# Tuning a minibinder against a DUF3224 domain-containing protein

The target is a DUF3224 domain-containing protein from Pseudomonadota.

Target sequence: MNVKPIFSIFLILAAQAAYAGGGTMQIQGDFDVKLTPQTSADSPPWGRQRIEKTFHGPLAGSSIGEMLAVRTEVKGSAGYVALEQVSATLAGRKGTFFLQHSGLMDHGAPTLTVSVVPDSATGELKGLKGTMIIQIEGGKHSYGFSYSLP

Starting binder: MDEEEEAREEFKNLVKERGNWKFKNDEEAKAQFEWFKGASGRPSLDGLDAEEAVELYRFFNRV

Predicted structure:
């Protein structure tokens, strides 16, 4: 039975994630990534890479995926898409989900979205929604993950 | 060193110097160079300047 500490703006909190749906959580961590070039027999006008990741921190696990990418004749204009399936423990909950990447660079100005594919999550992560920010500093990859569970 | 190998060395050095990345070995650097060519959709690296190469490398490696 939930004993109700008073929450409000005074930040008196109970750990209610297991009982409450909805709230948006924010976590951060590092990951390792290996990108392996792929060849195509038909030599398409884009590049392909296999993605393999190991996530560390509150999102802990691995992923596999693929990336398609192009650059154009215009300096600093390029794009990529990717899909990857994550198998992980997220803040103590186990399951799988898909992340979809959409990246554009427009004359050197990048925009990137990384989103949980709706209704792709399994196990204890069923109903997961979220977005991820990826940063690279000194060759080191890190994530910021904003998510909610029902 | 032929023209492609020279371009690969320049790419490797620029990414290391300006991108603040370090390749583990020559095989990794070569694989990354070949991936960057494959990602381009262009038949060569002609006309790609150093700053653009670093920008694109950083962009495509934010995966």
């Amino acid at each position: 039975m939930n004993v109700k500490p008073i929450f409000s703006i005074f930040l008196i909190l109970a750990a209610q994630a297991a009982y409450a749906g909805g709230g948006t959580m924010q976590i951060q961590g590092d990951f390792d990534v290996k990108l392996t070039p792929q060849t195509s027999a038909d030599s398409p006008p884009w590049g392909r890479q296999r993605i393999e990741k190991t996530f560390h921190g509150p999102l802990a696990g691995s992923s596999i995926g693929e990336m398609l990418a192009v650059r154009t004749e215009v300096k600093g204009s390029a794009g990529y898409v990717a899909l990857e399936q994550v198998s992980a423990t997220l803040a103590g909950r186990k399951g799988t989900f898909f992340l979809q990447h959409s990246g554009l660079m427009d004359h050197g100005a990048p925009t990137l979205t990384v989103s949980v594919v709706p209704d792709s999550a399994t196990g204890e992560l069923k109903g997961l929604k979220g977005t991820m920010i990826i940063q690279i500093e000194g060759g080191k990859h890190s994530y910021g993950f904003s998510y909610s569970l029902p | 060193m032929d023209e492609e190998e020279e371009a690969r060395e320049e790419f490797k050095n620029l990414v290391k110097e300006r991108g603040n990345w370090k390749f583990k070995n020559d095989e990794e650097a070569k694989a990354q160079f070949e991936w960057f060519k494959g990602a381009s959709g262009r038949p060569s690296l002609d006309g790609l300047d150093a700053e653009e190469a670093v920008e694109l490398y950083r962009f495509f490696n934010r995966v």

All structures and outcomes here come from computation, not from experiment.

## 1. W35T and V63M

In the starting binder, our first template, Trp35 lies against target Pro37, Gln49 and Met67, and Val63 against target Leu35, Met67, Tyr80 and His101. The W35T/V63M variant is predicted to underperform the template. It has no reliable bound pose, so lost aromatic packing is only a possible cause.

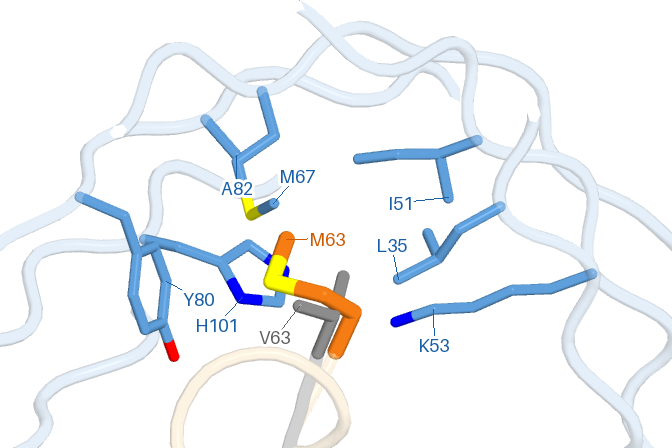
V63M near target Leu35, Met67 and Tyr80, with the old side chain gray, the new one orange and target residues blue. Only one of the repeated predictions is pictured each time, with dashes for its possible hydrogen bonds; the text goes by what most predictions agree on, which may be fewer bonds.

## 2. N20I, A39V and S40A

Binder Asn20 touches target Gly138, Ala39 forms backbone hydrogen bonds with target Val70 and Arg71, and Ser40 rests on that arginine. The variant is modelled as a better binder and becomes the template.

Ile20 only grazes the target, Val39 covers target Ala69, Val70 and Arg71, and Ala40 meets target Pro45 and bonds to the Arg71 backbone. Binder Glu52 also gains a salt bridge to that arginine. Added nonpolar packing may help, but no single replacement can take the credit.

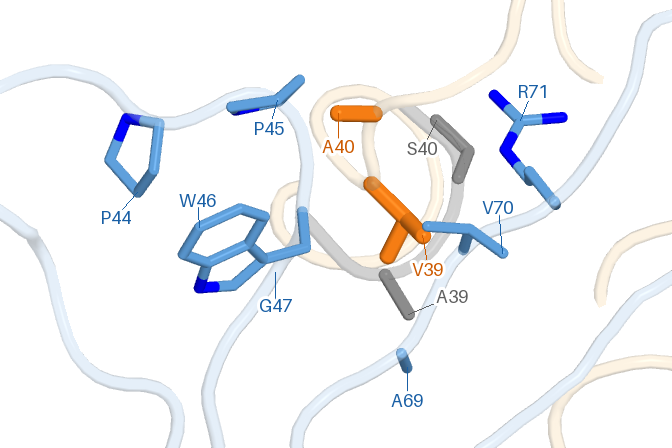
A39V and S40A beside target Pro45, Ala69, Val70 and Arg71.

## 3. W35N, E52Y and E55W

Binder Trp35 now spans target Pro37, Gly47 to Gln49, and Ala69. Glu52 pairs with target Arg71, and Glu55 touches target Met105. With these replacements, the predicted interaction is far weaker than the template's. No dependable pose emerges, plausibly because a broad ring and a salt bridge disappear together.

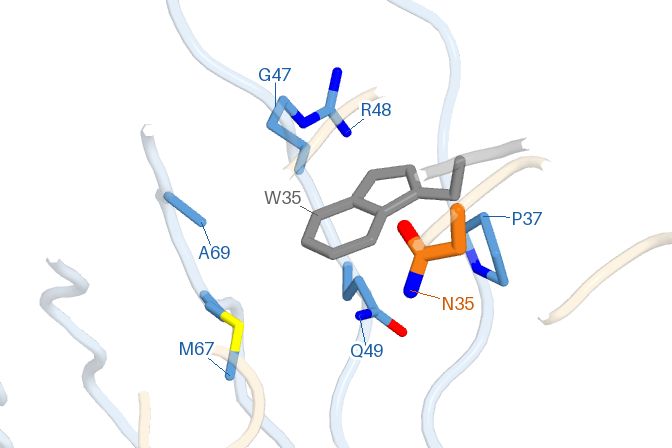
W35N overlaid on the earlier pose, near target Pro37, Arg48 and Gln49.

## 4. N61S

Binder Asn61, in helix 3, hydrogen-bonds through its backbone to target His141. Grafting N61S onto the template greatly improves its predicted grip, and the replacement is carried forward.

Ser61 keeps the same bond. Elsewhere, binder Trp21 reaches target Leu35, Ala31 meets target Pro37, and Glu52 bonds to the backbone of target Gly76. The smaller side chain may let the binder settle better, though its own contacts do not explain the gain.

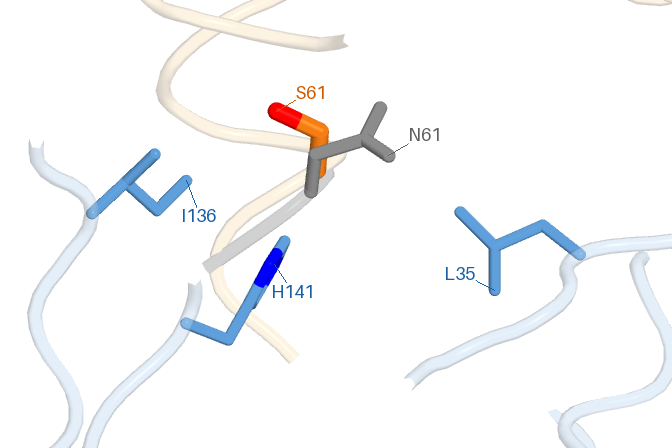
N61S with target Leu35, Ile136 and His141.

## 5. F59I and S61I

Binder Phe59 lies across two target strands, Ala78 to Tyr80 and Gly103 to Met105, while Ser61 bonds to target His141. The predicted outcome is a large loss of affinity.

Ile59 retains only target Met105, whereas Ile61 keeps its bond and adds target Leu35. Strand glycines leave a surface that probably suits a flat ring better than a short, branched chain, although either replacement could contribute.

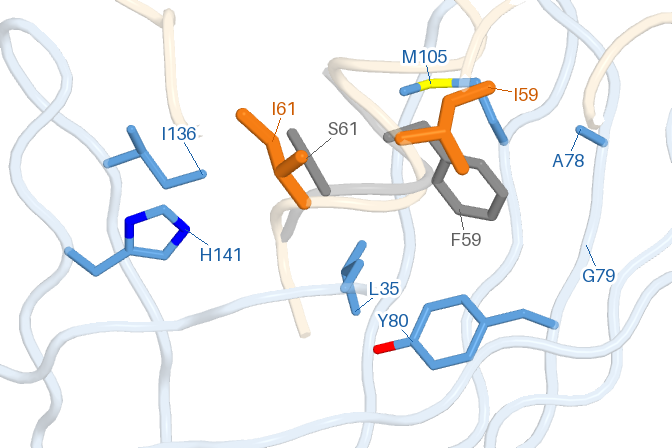
F59I and S61I among target Leu35, Tyr80, Met105 and His141.

## 6. A31K, V39L and F59Y

Binder Ala31 touches target Pro37, Val39 covers target Ala69 to Arg71, and Phe59 sits by target Tyr80. In predicted binding, this variant falls far short of the template.

Lys31 hardly contacts the proline, and Leu39 keeps the same partners. Tyr59 hydrogen-bonds to the backbones of target Gly103, Leu104 and Thr111 but leaves Ala78 and Gly79. Those bonds may not repay the cost of burying a hydroxyl, or the fault may lie with the other two replacements.

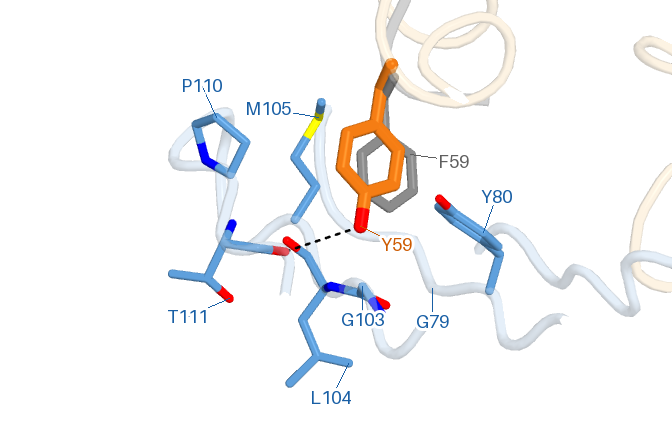
F59Y beside target Tyr80, Gly103, Leu104 and Thr111.

## 7. I20S, W35H and A40Y

Binder Ile20 skims target Ile136 and Gly139, and Ala40 skims target Arg71. Trp35 packs broadly and bonds to the backbone of target Arg48. The variant is computed to be a much worse binder and cannot be placed with confidence. Histidine may be too small to stand in for tryptophan, and tyrosine may crowd position 40.

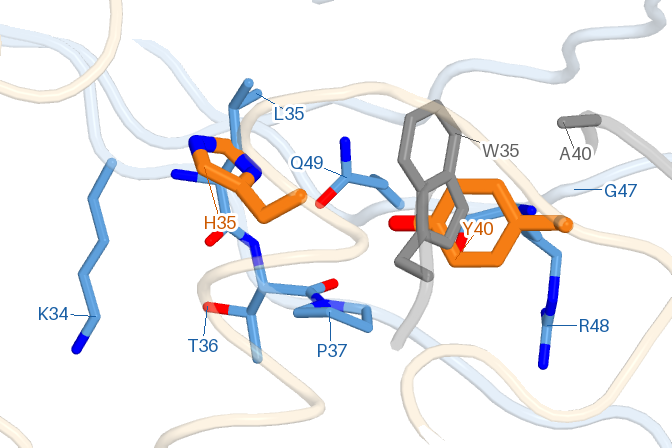
W35H and A40Y overlaid on the earlier pose, with target Pro37, Gly47 and Gln49.

## 8. R62K

Binder Arg62 rests on target Leu112, Ile134 and Ile136, with its backbone bonded to target Tyr80. Carrying R62K, the binder forms a predicted interaction that roughly matches the template's, and the template stays. Lysine keeps all these contacts, suggesting that the hydrophobic patch uses the side chain's aliphatic stem more than its tip.

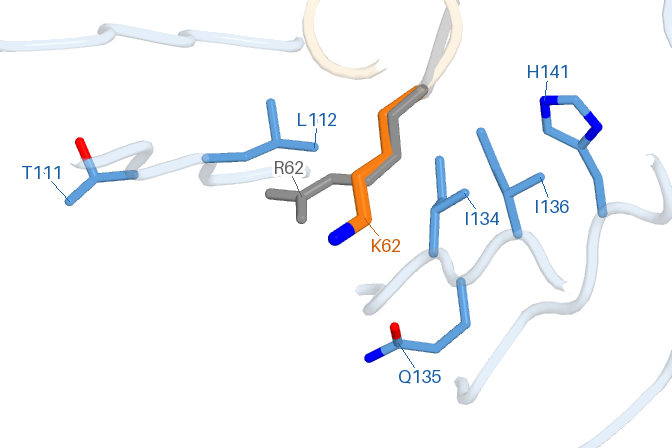
R62K against target Leu112, Ile134 and Ile136.

## 9. A31V

Binder Ala31, in helix 2, sits against target Pro37. Adding A31V loosens the template's modelled grip considerably. Val31 still touches the proline, but binder Glu52 loses its bond to target Gly76, and Phe60 leaves target Ala78. Extra bulk here probably shifts the whole binder, which also fits the Lys31 variant.

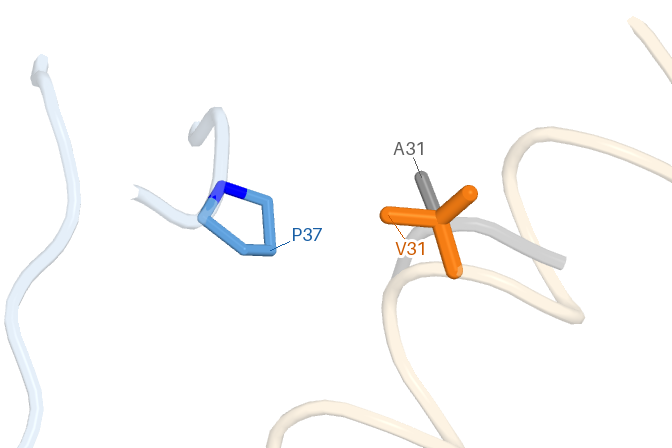
A31V next to target Pro37.

## 10. W35H, V39N and E55A

Binder Trp35 and Val39 cover adjoining patches around target Ala69, while Glu55 only brushes target Met105. The prediction is a steep drop in affinity, with no trustworthy pose. Making the contact face of helix 2 more polar is a likely cause.

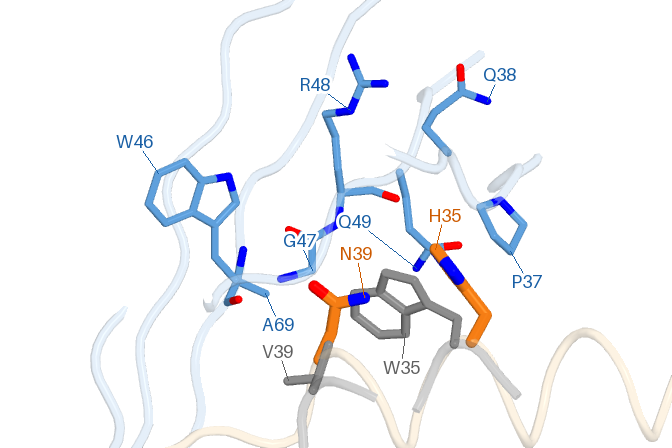
W35H and V39N overlaid on the earlier pose, near target Pro37, Gly47 and Ala69.

## 11. V39T, A40W and R62L

Binder Val39 contacts target Ala69 to Arg71, Ala40 grazes that arginine, and Arg62 lies on target Leu112, Ile134 and Ile136. This variant's computed binding underperforms the template's.

Thr39 makes only glancing contacts, Trp40 leans on target Val70 and Arg71, and Leu62 misses target Leu112. The new ring apparently cannot make up for the packing lost at the other positions.

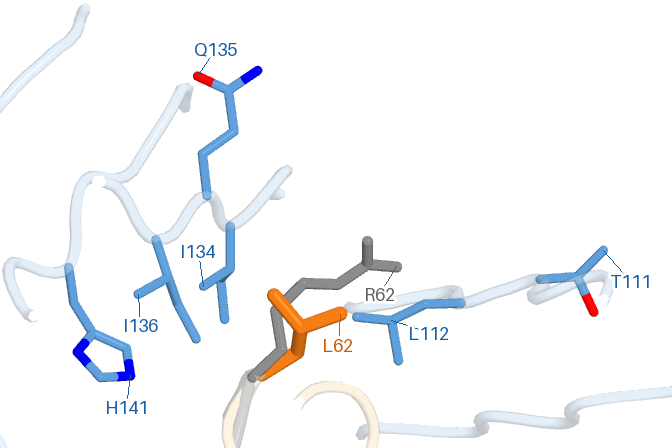
R62L near target Leu112, Ile134 and Ile136.

## 12. W21Q and A40T

Binder Trp21 reaches from a loop to target Val33, Leu35 and His141, and Ala40 lightly touches target Arg71. The variant is predicted to be a worse binder. Gln21 merely skims target Gly139, while Thr40 packs against the arginine. Losing the tryptophan's nonpolar surface seems the likelier cause, though it is not tested alone.

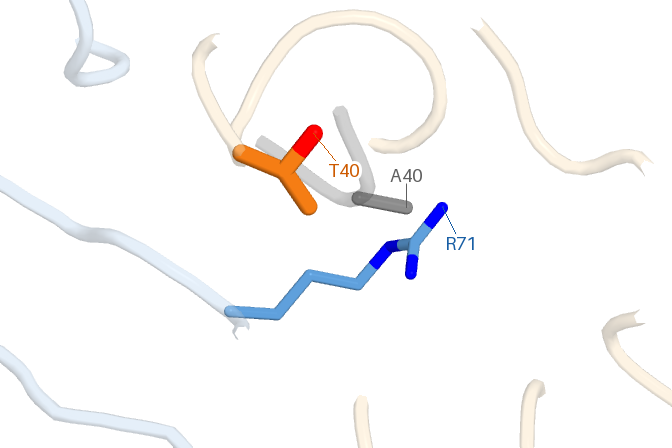
A40T beside target Arg71, with the old binder overlaid on the new pose.

## 13. L56D, F59L and V63L

Binder Leu56 sits loosely by target Arg71, Ala78 and Met105. Phe59 covers the strands around target Gly79 and Gly103, and Val63 meets target Leu35, Met67 and Tyr80. With all three replaced, the expected interaction is much weaker and the pose is uncertain. Removing the ring while putting a charge near nonpolar surface could account for this.

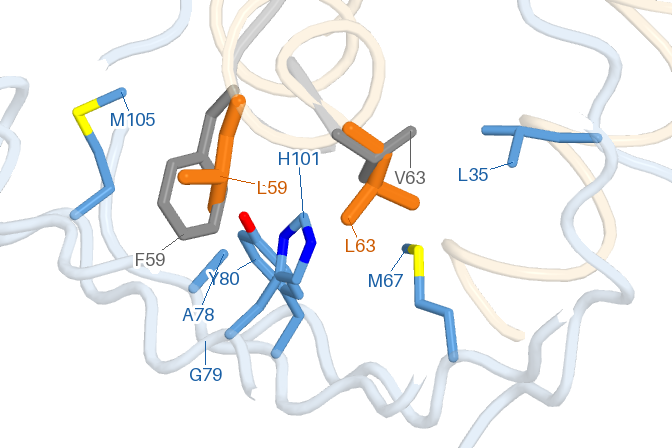
V63L and F59L among target Leu35, Met67, Tyr80 and Met105.

## 14. A40V and E55A

Binder Ala40 and Glu55 make only marginal contact, with target Arg71 and Met105 respectively. Grafting on both replacements tightens the predicted grip, making this variant the template.

Val40 packs against target Arg71 and bonds to it through the backbone, binder Arg42 gains target Pro44 and Pro45, and Ala55 stays peripheral. The contacts point to valine, but alanine could also help by favoring the helix.

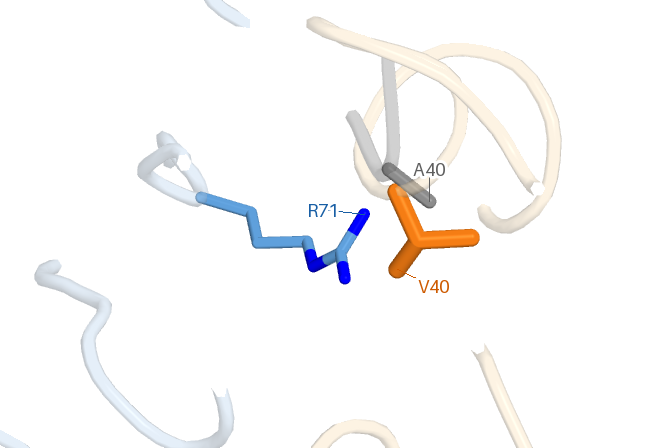
A40V beside target Arg71.

## 15. R42M, L56Q and R62I

Binder Arg42 bonds to the backbone of target Pro44 and rests on Pro45. Leu56 touches target Arg71, and Arg62 covers the patch around target Ile134. The computed result is a large loss of affinity, without a convincing pose. A lost hydrogen bond and poorer packing may both contribute.

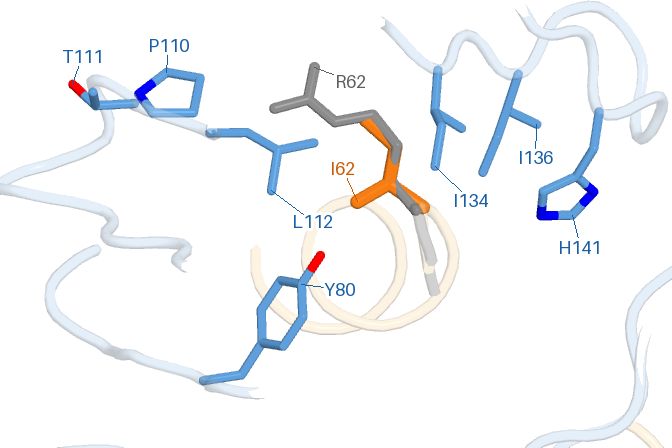
R62I near target Tyr80, Leu112, Ile134 and Ile136.

## 16. Q32R, R42L and D49I

Binder Gln32 hydrogen-bonds to target Leu35 and Gln49, Arg42 bonds to target Pro44, and Asp49 forms a salt bridge with target Lys75. The variant's predicted binding lags far behind the template's. Its placement is unresolved, perhaps because several polar links are disturbed at once.

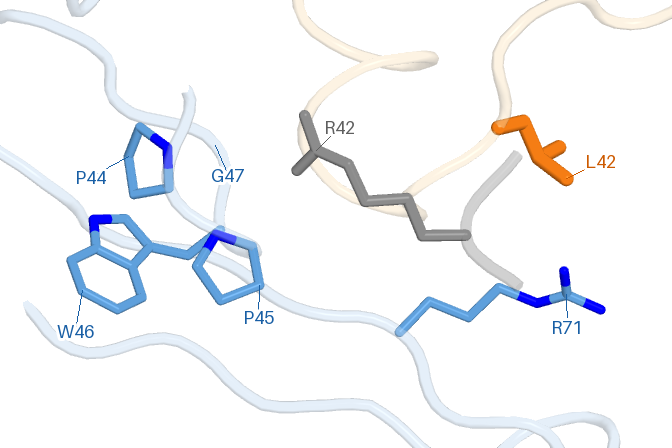
R42L overlaid on the earlier pose, near target Pro44, Pro45 and Arg71.

## 17. D2S, S44L and D46L

Binder Asp2 and Asp46 have no lasting target contact, while the Ser44 backbone bonds to target Arg71. The variant is modelled as a far worse binder.

Leu44 trades that bond for packing, Ser2 and Leu46 remain uninvolved, and binder Trp21 slips off target Val33 and Leu35. Serine and aspartate often stabilize turns, so the leucines may reshape the loop before helix 3.

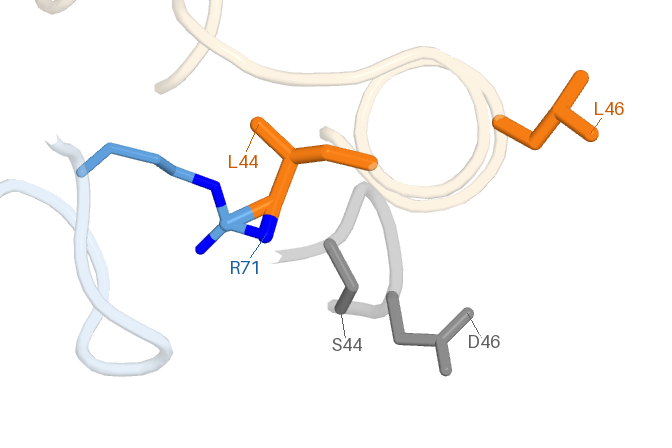
S44L and D46L with target Arg71, the old binder overlaid on the new pose.

## 18. G38Y

Binder Gly38, in helix 2, has no consistent target partner in the template. Carrying G38Y, the binder forms a weaker predicted interaction.

Tyr38 touches target Gly47 and bonds to its backbone. However, binder Trp35 and Val40 lose their hydrogen bonds to target Arg48 and Arg71, and Val39 leaves target Val70. The ring seems to gain its contact by displacing its neighbors.

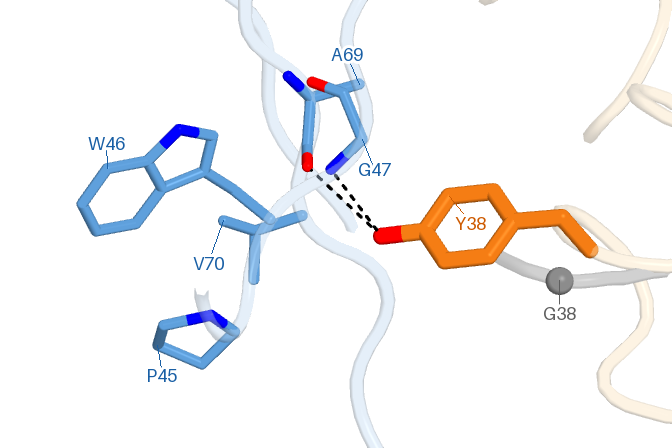
G38Y near target Pro45, Gly47 and Val70.

## 19. I20T, V40S and S61A

Binder Ile20 brushes target Ile136 and Gly139, Val40 holds target Arg71, and Ser61 bonds to target His141. The predicted outcome is a loss of affinity.

Thr20 and Ala61 keep the same contacts. Ser40 still touches the arginine but loses its backbone bond, and binder Arg42 swings from target Pro44 and Pro45 to Arg71 and Glu73. Valine may be better at positioning this loop, although the three effects cannot be separated.

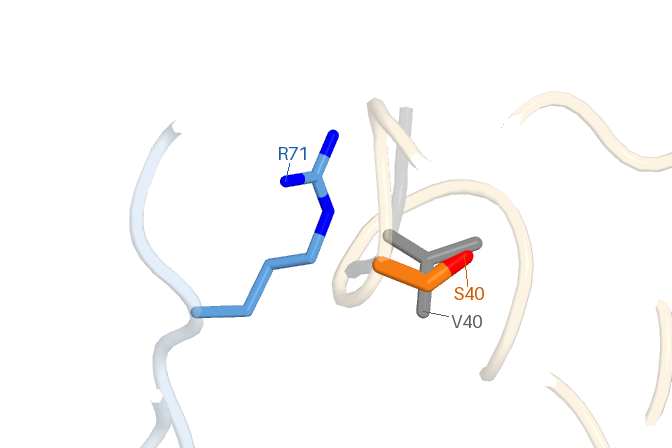
V40S beside target Arg71.

## What this target wants from a binder

The best design is variant 14, which carries N20I, A39V, S40V, E55A and N61S relative to the start. It is predicted to bind far better than the starting binder, with a confidently modelled interface.

Final binder: MDEEEEAREEFKNLVKERGIWKFKNDEEAKAQFEWFKGVVGRPSLDGLDAEEAVALYRFFSRV

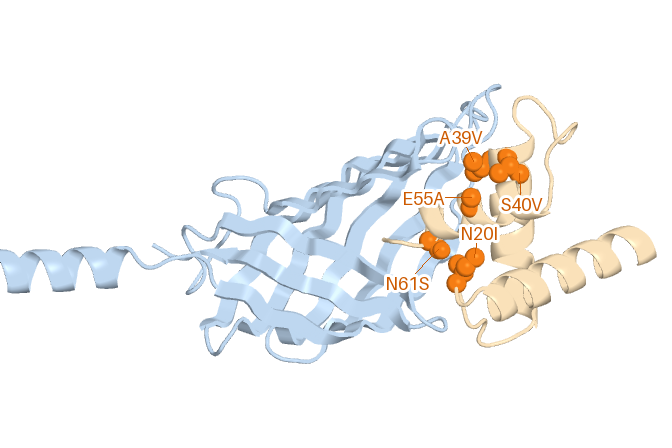
The whole final complex, with the target pale blue, the binder pale orange and side chains that differ from the start as orange spheres.

The predictions favor aromatic side chains laid across the target's strands: binder Trp21 on target Val33 and Leu35, Trp35 between target Pro37 and Ala69, and Phe59 and Phe60 around target Tyr80. Compact valines suit binder positions 39, 40 and 63. Most of this evidence comes from combined replacements, and Phe60 is supported by its contacts alone.

Single replacements give the clearest preferences in the binder: serine over asparagine at 61, alanine over valine at 31, glycine over tyrosine at 38, and either arginine or lysine at 62. Around this core, the models favor keeping the hydrogen bonds of binder Gln32, Arg42 and Ser44, and the salt bridges from Asp49 and Glu52 to target Lys75 and Arg71.

The predictions argue against shrinking the aromatic anchors, adding bulk at binder positions 31 or 38, or making the loop before helix 3 hydrophobic. Judge any new contact by what it displaces elsewhere in the interface.